# Editing an antibody Fv against a bacterial nucleotidyl transferase domain protein

The target was a polymerase nucleotidyl transferase domain-containing protein from a Syntrophomonadaceae bacterium, possibly just one domain of it. The site comprised two helices, the loop between them and neighbouring strands.

Target sequence: MAIEHVNTLSEKLLHRFDPVMVLLFGSYAKGNNHMDSGVDLCLVVEAETPEIRQQLEYEIEHFLYSEEDILPVDVIVYSKQEWSENIGDPASFATHILKDGVVLYERQ

Starting Fv: VH: QVQLQQPGTELVKPGASVKLSCKASGYDFTSGLMHWVKQRPGQGLEWIGHIGTGNDKTNYNEKFKRMATLTVDKSSSTAYMQLSSLTSEDSAVYYCARTLELLIPGMSYWGQGTSVTVSS VL: EIQMTQTTSSLSASLGDRVTISCRASQDIDDFLNWYQQKPDGTVKLLIYYASRLASGVPSRFSGSGSGTDYSLTISNLEQEDIATYFCQQMDDDPVTFGGGTKLEIK

A model of the two together, with the target as the first chain:
């Protein structure tokens, strides 16, 4: 089942990368996904610099590529700082992700 | 507790400039967006613009772009809005307001507003 | 620029009543709509975001509904503290715009 696979993927990301948040968005969040639909994930991570965030993004993408047995996965990564600076700006993609997205994980 | 402190009143002569302050406390000042909002009696609320308090990136409503300048001073946790070439049409209450919560995009915290009066 | 219209500028109602405040956008704003409460002393508080989601600490007697261009704020079981002006706000497109406000008075 596609949603069970997404939940499993989310649990692996939590274990490996300890994100602040994981959100599902796109067609899977809206419930109109198909066999060919990619999974769209947004991770919010702790990163003190843009360079650290870029390195984490690379590592997350690499990990997800190696885990894509059934469905393609696209990921967008924000630092906690970057996310906070985008939420509430109607021009930002983060604001639109949050509206349509499903929060799979939020750190306490 | 999150607080945004604004001075209560400013009296300004026509043609002058004013620099309004918004001092933040109770959270990481470099997180989120600081918005500025104008309210004239009977005119409702107008969005002036916002500034990312960590990255200094600004976005302005075109109506205010030539008269408003948003800045921050991270060392004092204070956001500023400078309004220039003031006329009586600029007499209003000016609020600072901010997003802070990662899941709530709206303006969650508001200052009490500064009442600016432009008169000779 | 997206125009936000609140056609009712003032409302009077009794304690315990159910009140609905309407807001219309000049184009589809895809549920990017917030509701704010401004108390008589000038204090402003976020009530609802994304059309229907209750902000933290807001009493459950407040609810939001609607889609597309037509949105509503409903207050059930009115209390004295609900005396305020209520503003809708769209965040779908630049610039951010507000409705003209609806002033609620309790008889």
């Amino acid at each position: 089942m596609a949603i069970e696979h997404v939940n499993t993927l989310s649990e692996k990301l939590l274990h490996r990368f300890d994100p602040v948040m994981v959100l599902l968005f796109g067609s899977y969040a809206k419930g109109n996904n198909h066999m060919d639909s990619g999974v769209d994930l947004c991770l919010v991570v702790e990163a003190e610099t843009p360079e650290i965030r870029q390195q984490l993004e690379y590592e997350i993408e690499h990990f997800l590529y190696s885990e894509e047995d059934i469905l393609p996965v696209d990921v967008i990564v924000y630092s906690k700082q970057e996310w906070s600076e985008n939420i509430g700006d109607p021009a930002s993609f983060a604001t639109h992700i949050l509206k349509d997205g499903v929060v799979l994980y939020e750190r306490q | 507790q999150v607080q945004l402190q604004q001075p209560g009143t400013e009296l300004v002569k026509p043609g002058a400039s004013v620099k309004l302050s918004c001092k933040a406390s109770g959270y990481d000042f470099t997180s989120g967006l600081m918005h500025w909002v104008k309210q004239r009696p009977g005119q409702g609320l107008e969005w002036i613009g916002h500034i990312g308090t960590g990255n200094d990136k600004t976005n302005y409503n075109e109506k205010f772009k030539r008269m408003a300048t948003l800045t921050v001073d991270k060392s004092s946790s204070t956001a500023y809005m400078q309004l220039s070439s003031l006329t009586s049409e600029d007499s209003a209450v000016y609020y600072c307001a901010r997003t802070l919560e990662l899941l709530i995009p709206g303006m969650s915290y508001w200052g009490q507003g500064t009442s600016v009066t432009v008169s000779s | 620029e997206i125009q936000m219209t609140q056609t009712t500028s003032s409302l009077s109602a009794s304690l315990g009543d159910r009140v609905t405040i309407s807001c219309r956008a000049s184009q589809d704003i895809d549920d990017f709509l917030n509701w704010y409460q401004q108390k008589p002393d000038g204090t402003v508080k976020l009530l609802i975001y994304y059309a229907s989601r209750l902000a933290s600490g807001v009493p459950s007697r407040f609810s939001g509904s609607g889609s597309g261009t037509d949105y509503s704020l409903t207050i059930s079981n009115l209390e004295q503290e609900d005396i305020a002006t209520y503003f809708c706000q769209q965040m779908d497109d630049d610039p951010v715009t507000f409705g003209g406000g609806t002033k609620l008075e309790i008889k």

Residues are numbered sequentially along each chain, without an antibody numbering scheme. All structures and changes in binding were computed, and none was measured.

## Trial 1: heavy-chain P105T

Heavy-chain P105T was predicted to be strongly deleterious. This CDR-H3 proline had only brushed target I87, G88, T95 and L98, yet the threonine variant could not be placed reliably. The ring may have mattered because it constrained the loop's backbone.

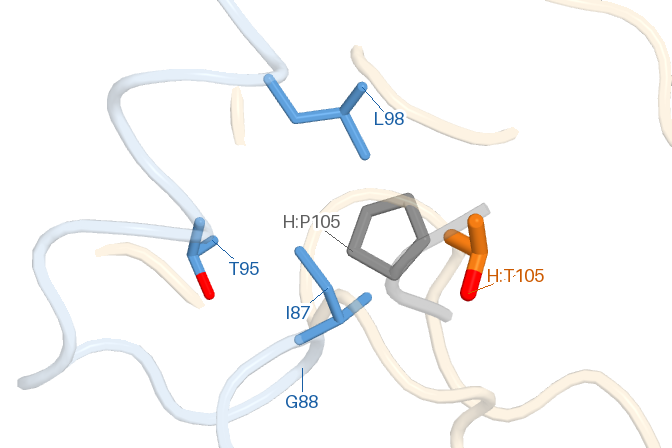
Heavy-chain P105T overlaid on the earlier pose, with the old side chain gray, the new one orange and target I87, G88, T95 and L98 blue. Dashes in these pictures mark polar contacts in a single prediction; the description keeps to bonds found in a majority of the models.

## Trial 2: heavy-chain L33R

Heavy-chain L33R gave a far poorer predicted binder. The CDR-H1 leucine had rested against target E85, G88 and D89, whereas arginine left no dependable binding mode. Despite the acidic neighbours, a long, charged side chain perhaps lacked room.

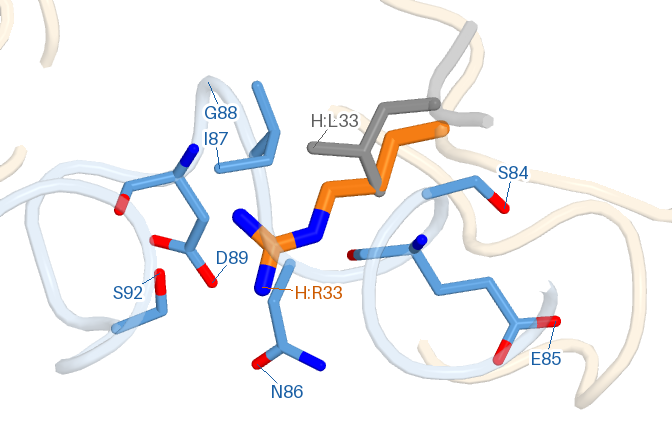
Heavy-chain L33R overlaid on the earlier pose, near target E85, G88 and D89.

## Trial 3: heavy-chain L33Y + light-chain D94Y

Heavy-chain L33Y + light-chain D94Y was predicted to be highly deleterious. The leucine had leaned on the target loop, and the CDR-L3 aspartate had grazed target P90. With both replaced, the Fv's placement became uncertain. Crowding at heavy-chain 33 would fit the arginine result, though neither tyrosine was tested alone.

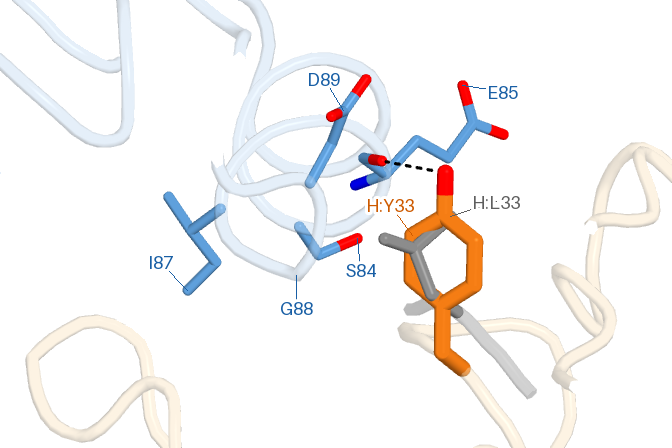
Heavy-chain L33Y beside target E85, G88 and D89.

## Trial 4: heavy-chain L102I + I104E

Heavy-chain L102I + I104E was predicted to be neutral and was not kept. Isoleucine preserved the backbone hydrogen bond and packing with target W83, while trading target K80 for M21. Glutamate, like its predecessor, only skimmed target I87 and L98. Light-chain D30 lost its packing against target K99, but CDR-H3's hold on the target changed little.

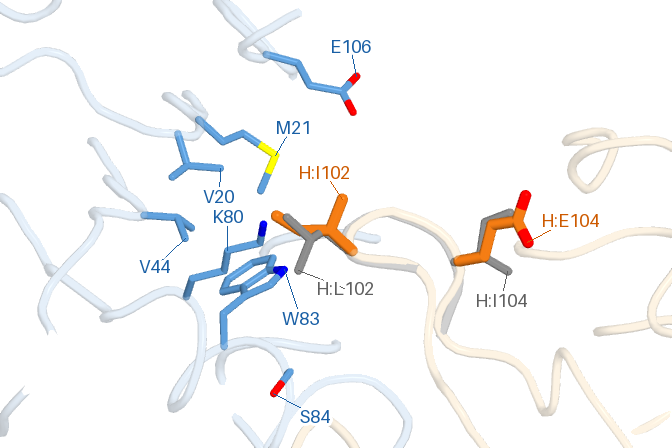
Heavy-chain L102I + I104E with target M21, K80 and W83.

## Trial 5: heavy-chain P105N

Heavy-chain P105N made a much poorer predicted binder. Proline's faint contacts around target G88 gave way to an unresolved binding mode. As with threonine, a freer backbone may have let CDR-H3 lose its shape.

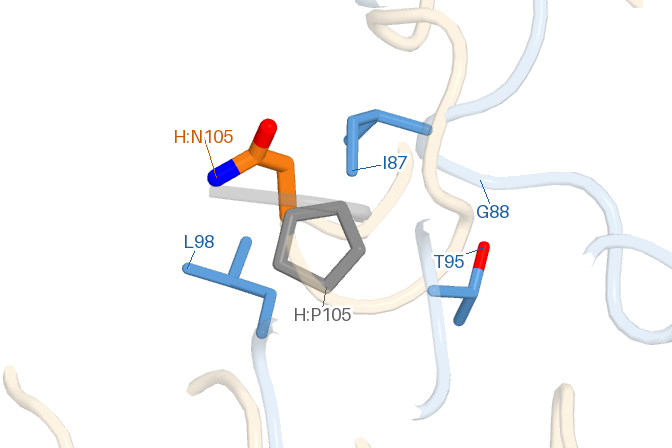
Heavy-chain P105N overlaid on the earlier pose, near target I87, G88, T95 and L98.

## Trial 6: heavy-chain L33I + light-chain D30Y

Heavy-chain L33I + light-chain D30Y left predicted binding about the same, so the start remained the working design. Isoleucine retained leucine's contacts and added target N86, suggesting that a similarly sized aliphatic residue fitted. Tyrosine still lay against target K99 but lost the salt bridge and backbone hydrogen bond, a cost possibly offset by removing a negative charge near target D100. Hydrogen bonds from heavy-chain N55 to target E85 and from light-chain Y50 to target T95 also disappeared.

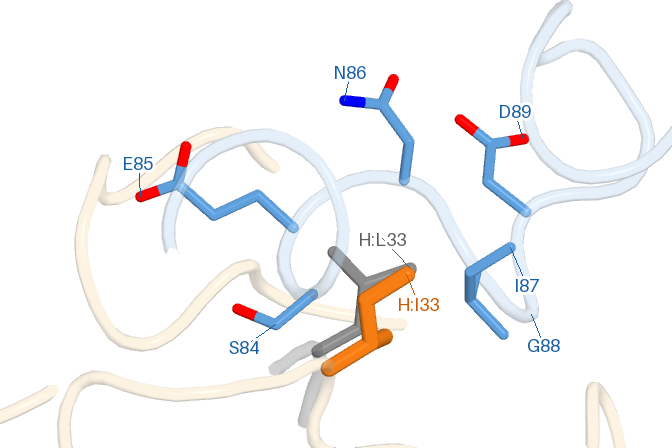
Heavy-chain L33I beside target E85, N86, G88 and D89.

## Trial 7: light-chain D93I

Light-chain D93I was predicted to be beneficial and entered the working design. Both side chains made only glancing contact with target P90, so direct packing did not explain the gain. Nearby, light-chain D92 formed a salt bridge with target K99, while light-chain F32 lost contact with target H96. Removing a charge from this run of aspartates may have let CDR-L3 settle differently.

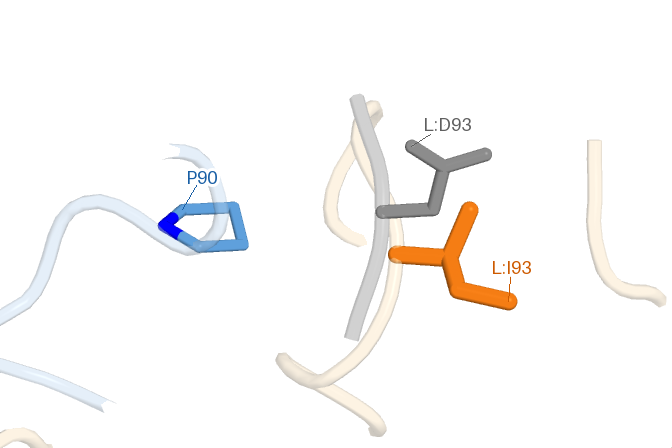
Light-chain D93I near target P90.

## Trial 8: heavy-chain I104R

With heavy-chain I104R, the Fv was a far poorer predicted binder. Isoleucine had scarcely reached target I87 and L98, and arginine yielded no trustworthy placement. Glutamate had been tolerated here in trial 4, so arginine's length or positive charge seemed a likelier cause than lost hydrophobicity.

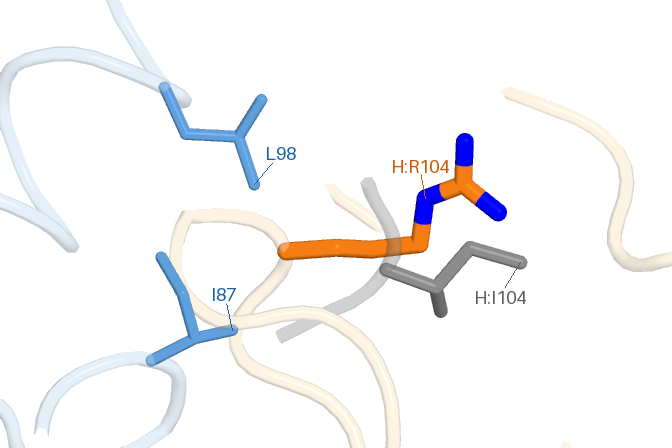
Heavy-chain I104R overlaid on the earlier pose, near target I87 and L98.

## Trial 9: heavy-chain L103T + light-chain D94Y

Heavy-chain L103T + light-chain D94Y produced a better predicted binder, and both edits were carried forward. Threonine kept target L98 but gave up leucine's contacts with M21, V103 and E106. Tyrosine stacked against target P90 and hydrogen-bonded to D89, an acid better matched by a hydroxyl than by another carboxylate. Light-chain F32 regained target H96, although the light-chain D92 salt bridge and V96 packing were lost. The tyrosine offered a plausible explanation, but its contribution was not isolated.

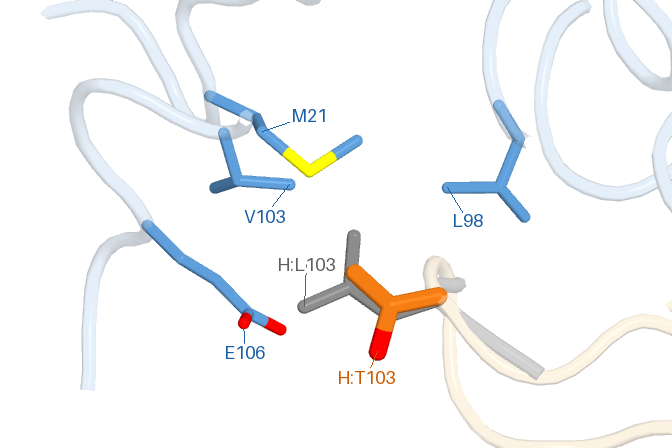
Heavy-chain L103T with target M21, L98, V103 and E106.

## Trial 10: heavy-chain G32H + L102I

Heavy-chain G32H + L102I was predicted to be severely deleterious. Glycine and leucine had made backbone hydrogen bonds to target S84 and W83, respectively, and the variant had no well-defined placement. Since L102I had appeared in a neutral pair, added bulk at heavy-chain 32 was the likelier problem, though the combination could have been responsible.

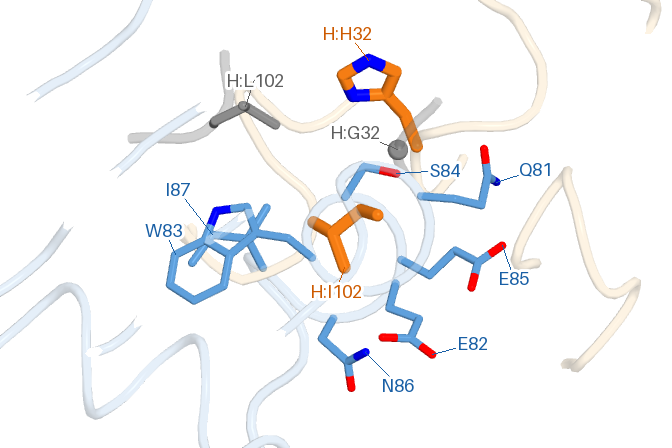
Heavy-chain G32H + L102I overlaid on the earlier pose, near target Q81, W83, S84 and E85.

## Trial 11: heavy-chain L102S + light-chain Y94D

Heavy-chain L102S + light-chain Y94D was a poorer predicted binder. Serine kept the backbone bond to target W83 and gained a hydrogen bond to E106, but lost leucine's packing against K80 and W83. Restoring aspartate removed the bond to target D89 and most contact with P90. Light-chain R53 also lost its bond to target K99. Either smaller side chain could have contributed.

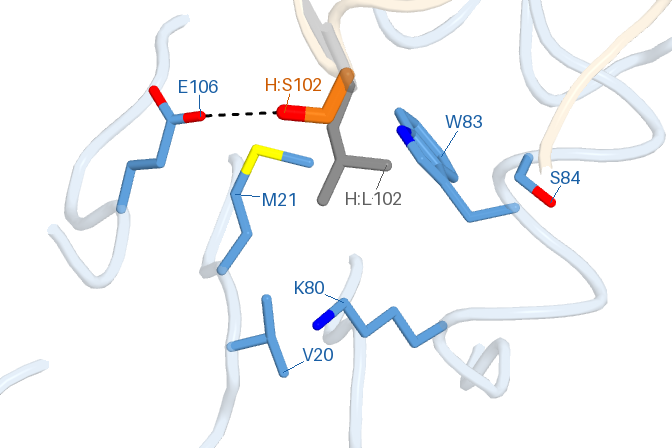
Heavy-chain L102S beside target K80, W83 and E106.

## Trial 12: heavy-chain P105I + light-chain Y50N

The prediction for heavy-chain P105I + light-chain Y50N was strongly deleterious. The CDR-L2 tyrosine had covered target L98 and K99 and hydrogen-bonded to the backbone of T95 and K99. No reliable complex emerged for the variant. Losing the aromatic ring may have hurt, but earlier proline replacements had been this damaging alone.

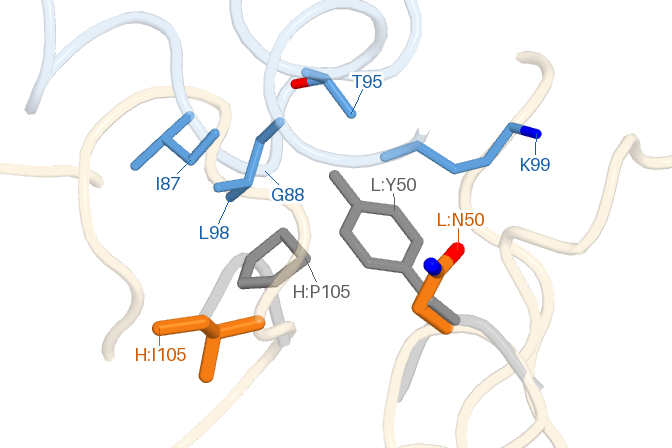
Heavy-chain P105I + light-chain Y50N overlaid on the earlier pose, near target G88, T95, L98 and K99.

## Trial 13: heavy-chain S31L + light-chain Y50F

Heavy-chain S31L + light-chain Y50F was predicted to be beneficial, and both joined the working design. Serine had by then only grazed target S84, whereas leucine lay along K80, Q81 and S84. Phenylalanine gave up tyrosine's hydrogen bonds but pressed against target T95 as well as L98 and K99. Broader packing along the helices probably outweighed the lost bonds, though the edits' shares were unknown.

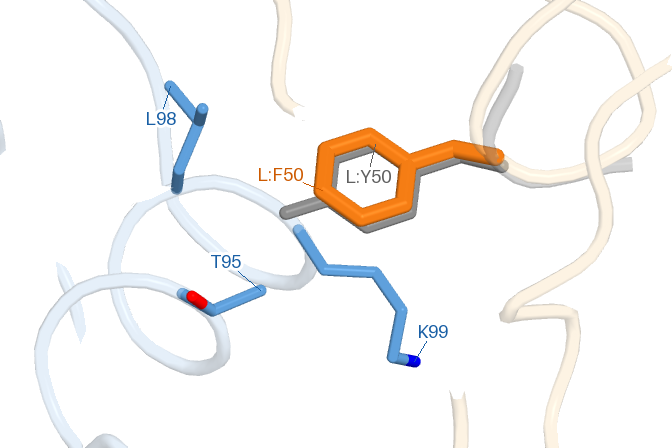
Light-chain Y50F with target T95, L98 and K99.

## Trial 14: heavy-chain G32H + L102W

Heavy-chain G32H + L102W gave a poorer predicted binder. Both positions kept their earlier interactions and added packing against target S84, so the contacts did not explain the decline. Histidine evidently could be accommodated in this background, but perhaps with strain.

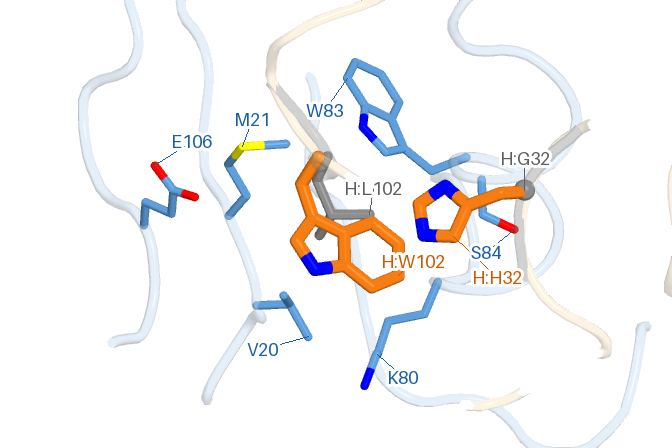
Heavy-chain G32H + L102W beside target K80, W83 and S84.

## Trial 15: heavy-chain P105L + light-chain Y94L

Heavy-chain P105L + light-chain Y94L was predicted to be highly deleterious. Heavy-chain L105 retained only a faint contact with target G88, and light-chain L94 lost tyrosine's hold on D89 and P90. Heavy-chain L102 also slipped from target K80, and light-chain F50 from target T95, suggesting a disturbance that spread beyond the edited positions.

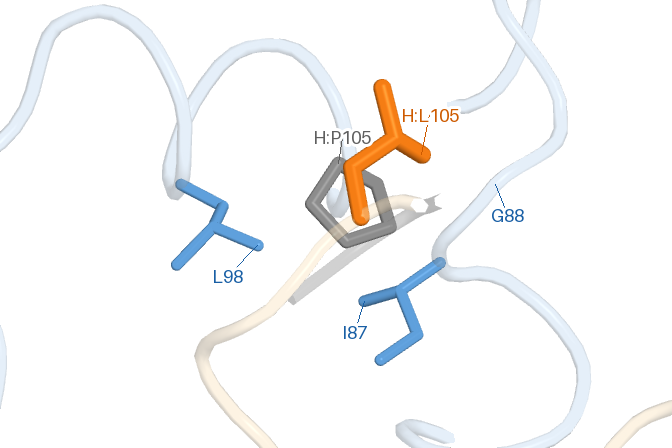
Heavy-chain P105L near target I87, G88 and L98.

## The final design: heavy-chain S31L + L103T, light-chain Y50F + D93I + D94Y

The working design from trial 13 was the best overall. It was a far better predicted binder than the start, with a confidently modelled interface.

Final Fv: VH: QVQLQQPGTELVKPGASVKLSCKASGYDFTLGLMHWVKQRPGQGLEWIGHIGTGNDKTNYNEKFKRMATLTVDKSSSTAYMQLSSLTSEDSAVYYCARTLELTIPGMSYWGQGTSVTVSS VL: EIQMTQTTSSLSASLGDRVTISCRASQDIDDFLNWYQQKPDGTVKLLIYFASRLASGVPSRFSGSGSGTDYSLTISNLEQEDIATYFCQQMDIYPVTFGGGTKLEIK

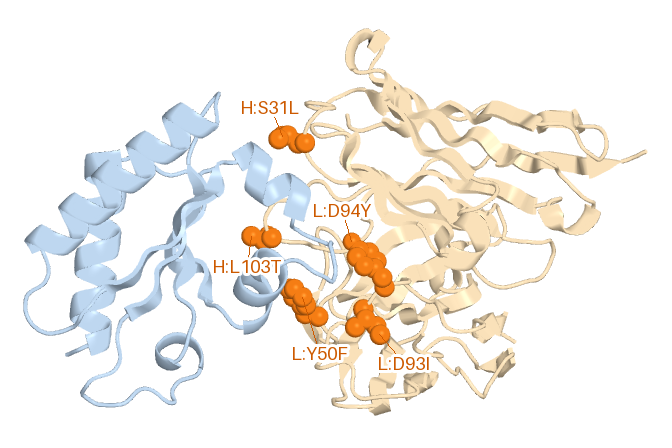
The final complex, with the target pale blue, the binder pale orange and side chains that differ from the start as orange spheres.

## What this target wants from a binder

Along target K80 to E85, the predictions favored medium-sized aliphatic side chains at heavy-chain 31, 33 and 102, supported by hydrogen bonds from heavy-chain T30, N55 and the backbones of G32 and L102. Around target T95 to K99, they favored aromatic rings at light-chain 32 and 50, with light-chain R53 bonding to the target backbone. Light-chain D30 paired with target K99, though that salt bridge appeared replaceable. At target D89 and P90, the favored design offered a ring and hydroxyl from light-chain Y94, beside an uncharged I93. A small threonine sufficed at heavy-chain 103.

The predictions argued most consistently against replacing heavy-chain P105, despite its sparse contacts, and also against arginine at heavy-chain 33 or 104. With less certainty, because the edits came in pairs, they disfavored histidine at heavy-chain 32, tyrosine at heavy-chain 33, serine or tryptophan at heavy-chain 102, and removing the rings at light-chain 50 and 94.